Student: The target is a pentapeptide repeat-containing protein from Streptosporangium: MACLDLELGASAVCGYQPSMRTLDVGWITCAVSPECTGSARQPYGRCLAHLDPGELDEVVHRLSPGSAVDLRATTVSRCLLERILTATKGYLGRARFDWASFPESARFGDVVFGGDVSFDHARFQRLASFCDARFAGNVSFGEARFAEELSLHGVTVAGHAAFDRVTIGSDALFGGAVFGRTASFESADFHGFVAFDGTRFTGDATFRGCRFRRMVSFRKARFGGLAGFEAARFAAGGYLTPISVGRHLTLAGAWAGRDLDLTAHGCSVDLRRLRVSGRLTVRLTDAEADLEGATLRGPATVSGKGAARVTSLHGVDSEELELACLDLSACRFTEILHPERLRLRDCALAAAPRGARALRWWSRRRSPDH

The starting design is a 71-residue minibinder: MRRRRRFRRRMRRILKKIFDTFIDLYDYIELFLSNTDNEDKREFLLRMMVKPIRRIIWLLKKLIEVIEEFL

How does it sit on the target?

Tutor: All structures and changes in binding here are computed, not measured. The binder's second helix makes most of the contacts, largely with target loops. Its Phe44 rests against the target's Phe193, Met215, Ser217 and Tyr239. Its Lys41, Arg47, Lys51, Arg55 and Lys62 pair with acidic target residues, while Asp40 and Glu43 pair with target Arg214. The first helix contributes Lys17, Asp27 and Tyr28. This design is our initial reference.

Student: Binder Asp40 forms a salt bridge with target Arg214, and Arg55 forms one with target Asp132 while packing against and hydrogen-bonding to His153. What does Asp40Ser/Arg55Val do?

Tutor: Predicted affinity falls sharply, and the candidate cannot be placed reliably on the target. Removing both charged partners may be responsible, but neither mutation can be blamed alone.

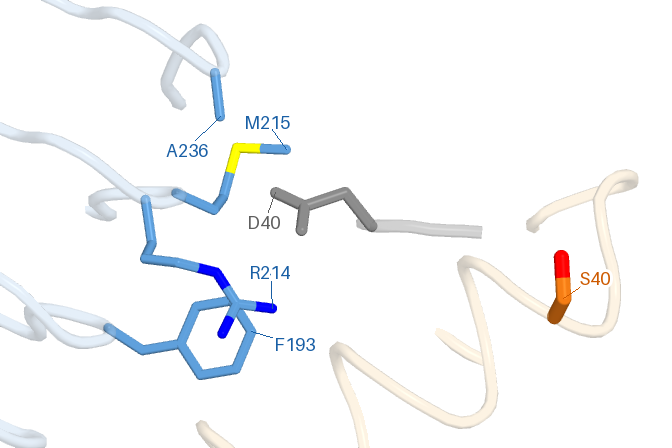
Asp40Ser is overlaid on the reference pose near target Arg214 and Met215, with the old side chain gray, the new one orange and target residues blue. These views use one predicted model apiece and draw its polar contacts as dashes; the text follows the consensus of the predictions, so the two can differ.

Student: What about Asp40Glu, which lengthens the acid facing target Arg214?

Tutor: It outperforms the starting design in silico and becomes the reference. Glu40 keeps the salt bridge, packs against target Phe193 and Ala236, and hydrogen-bonds to the backbone of Met215. The extra methylene probably provides the reach for these contacts.

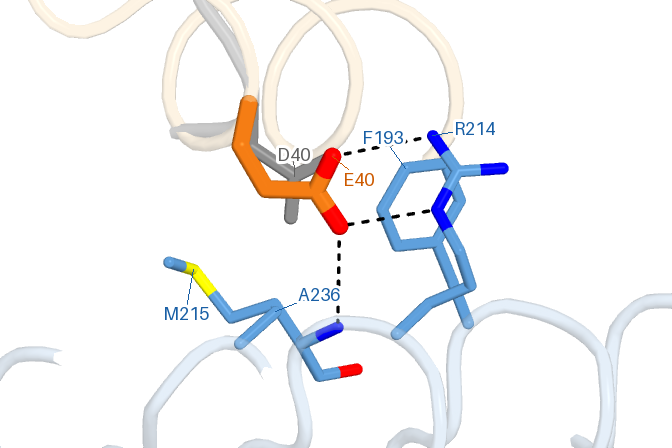
Asp40Glu is shown with target Phe193, Arg214, Met215 and Ala236.

Student: And if Glu40His replaces that glutamate, with its salt bridge and backbone hydrogen bond?

Tutor: The mutation is computed to be unfavorable. His40 lies against target Arg258 instead, and binder Lys41 loses contact with target Met215. A mostly neutral ring seems a poor substitute for the carboxylate.

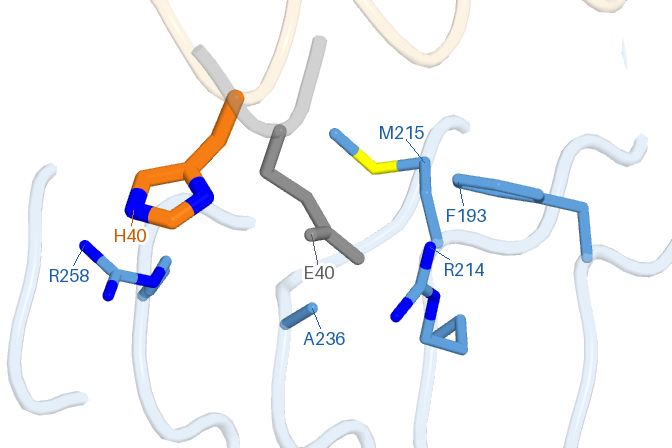
Glu40His is shown with target Arg214, Met215 and Arg258.

Student: Glu40Trp puts a large aromatic group where the glutamate meets target Phe193, Arg214, Met215 and Ala236. How does it fare?

Tutor: It underperforms in silico. Trp40 touches target Met215, Arg258 and Asp259, while binder Asp27 loses a salt bridge with target Arg219. Bulk apparently cannot replace the glutamate's polar interactions.

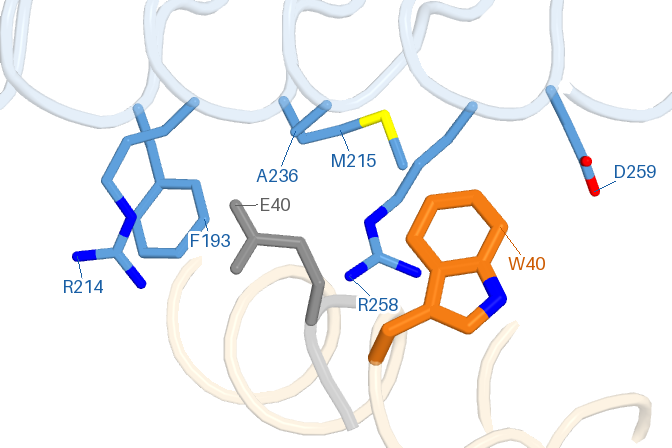
Glu40Trp is shown with target Arg214, Met215, Arg258 and Asp259.

Student: On the first helix, Lys17 lies against target Asp132 and pairs with its charge. What happens with Lys17Leu?

Tutor: Predicted affinity falls. Leu17 finds no lasting partner, and binder Trp58 loses contact with target Asp132, although binder Met48 gains one with target Ala195. The missing salt bridge is the likely cost.

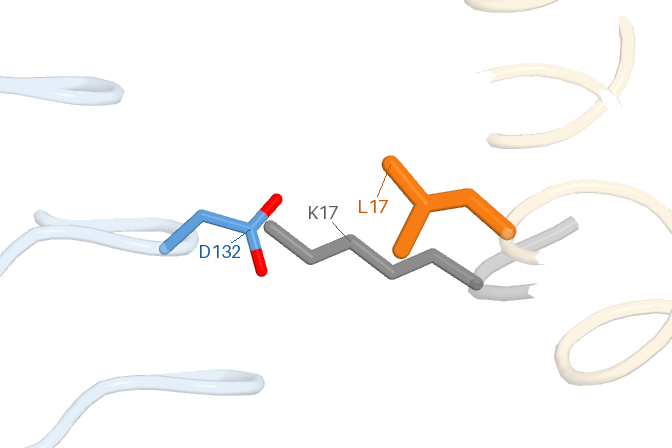
Lys17Leu is shown beside target Asp132.

Student: Binder Arg47 pairs with target Asp171 and touches Phe193, but it also sits near the like-charged Arg214. How does Arg47Phe compare?

Tutor: It is computed to be unfavorable. Phe47 packs against target Asp171, Leu173 and Phe193, and some packing appears elsewhere, but the salt bridge disappears, as does binder Glu40's hydrogen bond to the target backbone. These losses seem to outweigh any relief from repulsion.

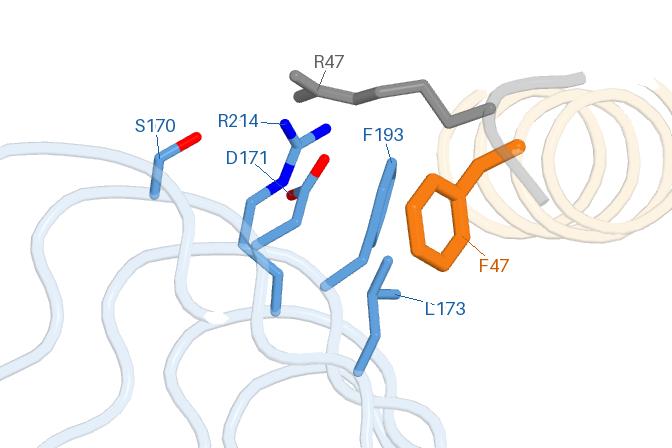
Arg47Phe is shown with target Asp171, Leu173, Phe193 and Arg214.

Student: In the reference, binder Tyr28 hydrogen-bonds to target Asp197, and binder Met48 touches target Leu173. What about Tyr28Val/Met48Phe?

Tutor: This candidate underperforms in silico. Val28 only grazes target Arg219, while Phe48 rests on target Ala195. Losing the tyrosine's hydrogen bond could matter, as could a rigid ring replacing flexible methionine, but the effects cannot be separated.

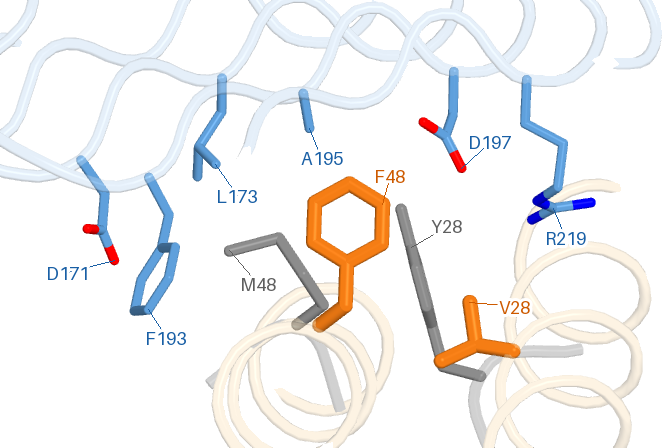
Tyr28Val/Met48Phe is shown with target Leu173, Ala195, Asp197 and Arg219.

Student: Binder Glu43 also forms a salt bridge with target Arg214 and leans on Phe193. What does Glu43Ala change?

Tutor: Predicted affinity is about the same, so the reference keeps Glu43. Ala43 merely brushes target Phe193. Perhaps this salt bridge is dispensable because binder Glu40 already engages the same arginine.

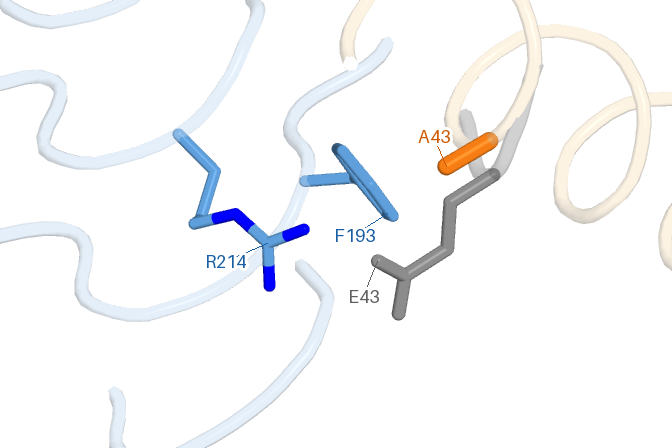
Glu43Ala is shown with target Phe193 and Arg214.

Student: Binder Lys62 pairs with target Asp110 and Asp132. How does Lys62His do?

Tutor: It is computed to be roughly neutral and is not carried forward. His62 makes no persistent contact, and binder Trp58 loses its contact with target Asp132. Binder Lys17 picks up a salt bridge with target Asp110, which may compensate.

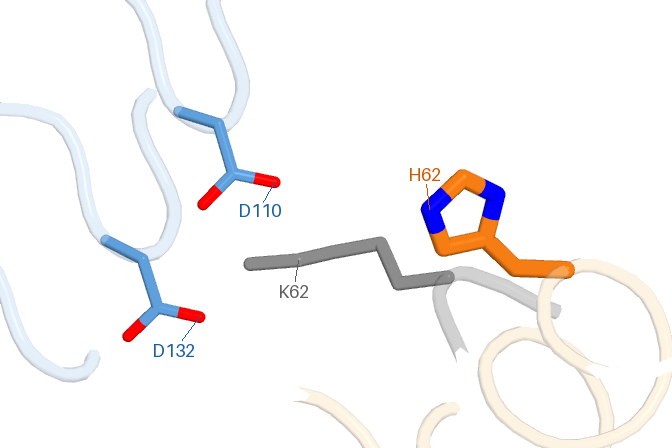
Lys62His is shown with target Asp110 and Asp132.

Student: Arg55Tyr replaces the arginine that pairs with target Asp132 and hydrogen-bonds to His153. What is the result?

Tutor: Predicted affinity rises, and this candidate becomes the reference, carrying Glu40 and Tyr55. The tyrosine hydrogen-bonds to target Asp132 and packs against both it and His153. A ring with a hydroxyl plausibly suits this spot by adding packing while still giving the aspartate a polar partner.

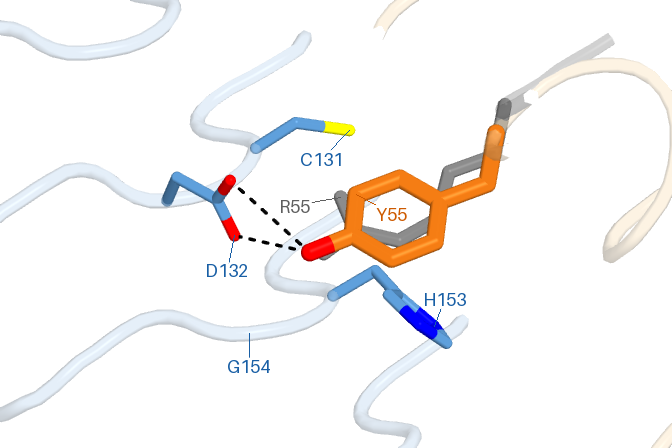
Arg55Tyr is shown with target Cys131, Asp132, His153 and Gly154.

Student: Binder Glu40 still contacts target Phe193, Arg214, Ala236 and the Met215 backbone. What follows from Glu40Lys?

Tutor: It is computed to be strongly unfavorable. No dependable pose emerges, so the lysine's contacts are unknown. A positive charge would probably repel target Arg214, which fits the preference for an acid at this position.

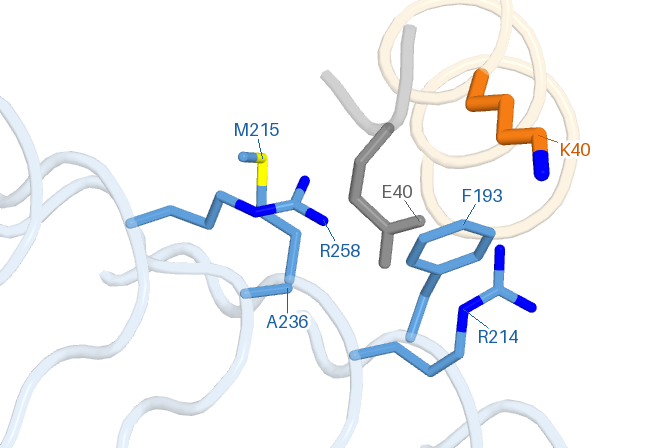
Glu40Lys is overlaid on the reference pose near target Arg214, Met215 and Arg258.

Student: Binder Leu45 hardly reaches target Tyr239, and binder Glu65 has no regular partner on the target. What about Leu45Ala/Glu65Arg?

Tutor: It outperforms the reference by a wide margin in silico and takes its place. Arg65 forms a salt bridge with target Asp110, while Ala45 makes no stable contact. Binder Leu31 now meets target Tyr239, and binder Met48 meets target Phe193. Meanwhile, binder Glu40 leaves Phe193, and binder Asp24 comes near the like-charged target Asp197. Reversing the charge beside an acidic patch may help, and the smaller alanine may let the helices settle differently, but the credit belongs to the pair.

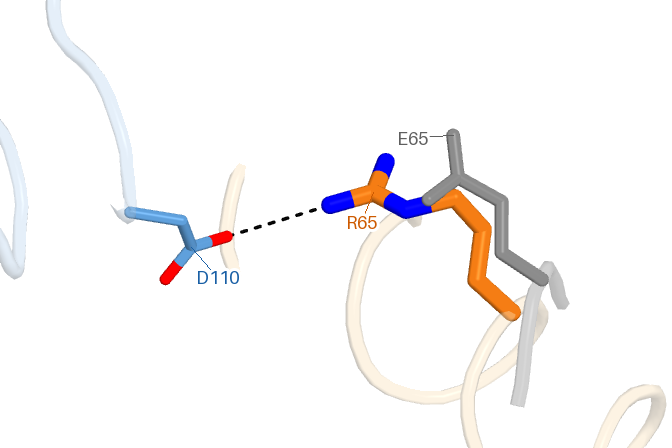
Glu65Arg is shown beside target Asp110.

Student: In this reference, binder Arg47 still pairs with target Asp171 and touches Phe193, close to Arg214. How does Arg47Met fare?

Tutor: Predicted affinity falls. Met47 keeps the contact with target Phe193 but has no salt bridge, and binder Met48 loses target Ala195. As with phenylalanine, hydrophobic packing seems insufficient to replace the charge pairing.

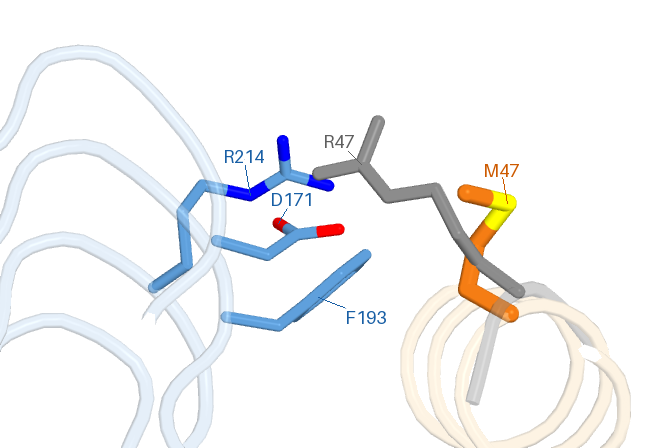
Arg47Met is shown with target Asp171, Phe193 and Arg214.

Student: Binder Met11 has no sustained target contact, while Met48 rests on target Phe193 and Ala195. What does Met11Val/Met48Val do?

Tutor: It underperforms badly in silico. Val11 likewise has no steady partner, and Val48 retains only target Phe193. Binder Phe44 loses target Tyr239, although Glu40 regains its backbone hydrogen bond. Valine is shorter than methionine and less suited to helices, so either mutation could contribute.

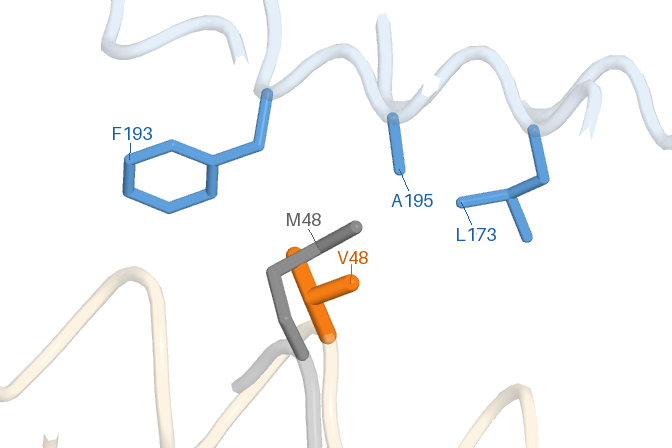
Met48Val is shown with target Leu173, Phe193 and Ala195.

Student: Which design comes out best overall?

Tutor: The one carrying Asp40Glu/Leu45Ala/Arg55Tyr/Glu65Arg, which far outperforms the start in silico and has a confidently predicted interface: MRRRRRFRRRMRRILKKIFDTFIDLYDYIELFLSNTDNEEKREFALRMMVKPIRYIIWLLKKLIRVIEEFL

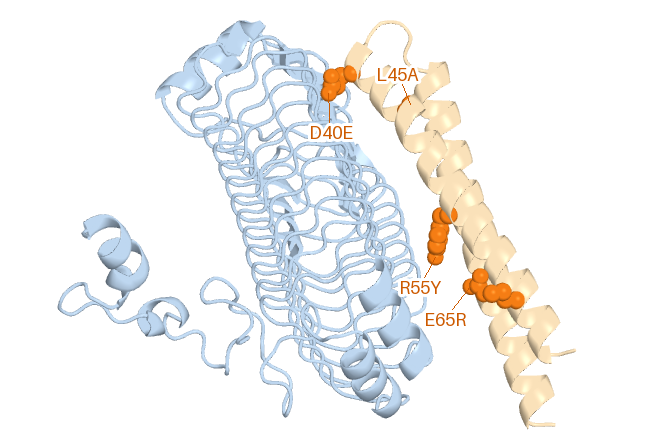
The final complex is shown with the target pale blue, the binder pale orange and the side chains that differ from the start as orange spheres.

Student: So what does this target want from a binder?

Tutor: The predictions favor a helix with a hydrophobic center flanked by well-matched charges. Binder Phe44 and Met48, helped by Leu31, cover the target surface around Phe193, Ala195 and Tyr239. Binder position 40 does best with glutamate facing target Arg214, and position 55 with tyrosine against target Asp132 and His153.

Positive side chains are favored at binder positions 17 and 47, facing target Asp132 and Asp171. Binder Arg65, facing target Asp110, is favored together with Ala45. Binder Lys41, Lys51 and Trp58 also sit in the modelled interface, though they, like Phe44 and Leu31, are untested by mutation. Glu43 tolerates alanine, and Lys62 tolerates histidine.

The predictions argue against neutral or positive residues at binder position 40, and against trading the salt bridges at 17 and 47 for hydrophobic side chains. They also favor keeping Tyr28 and Met48, though that evidence comes only from paired mutations.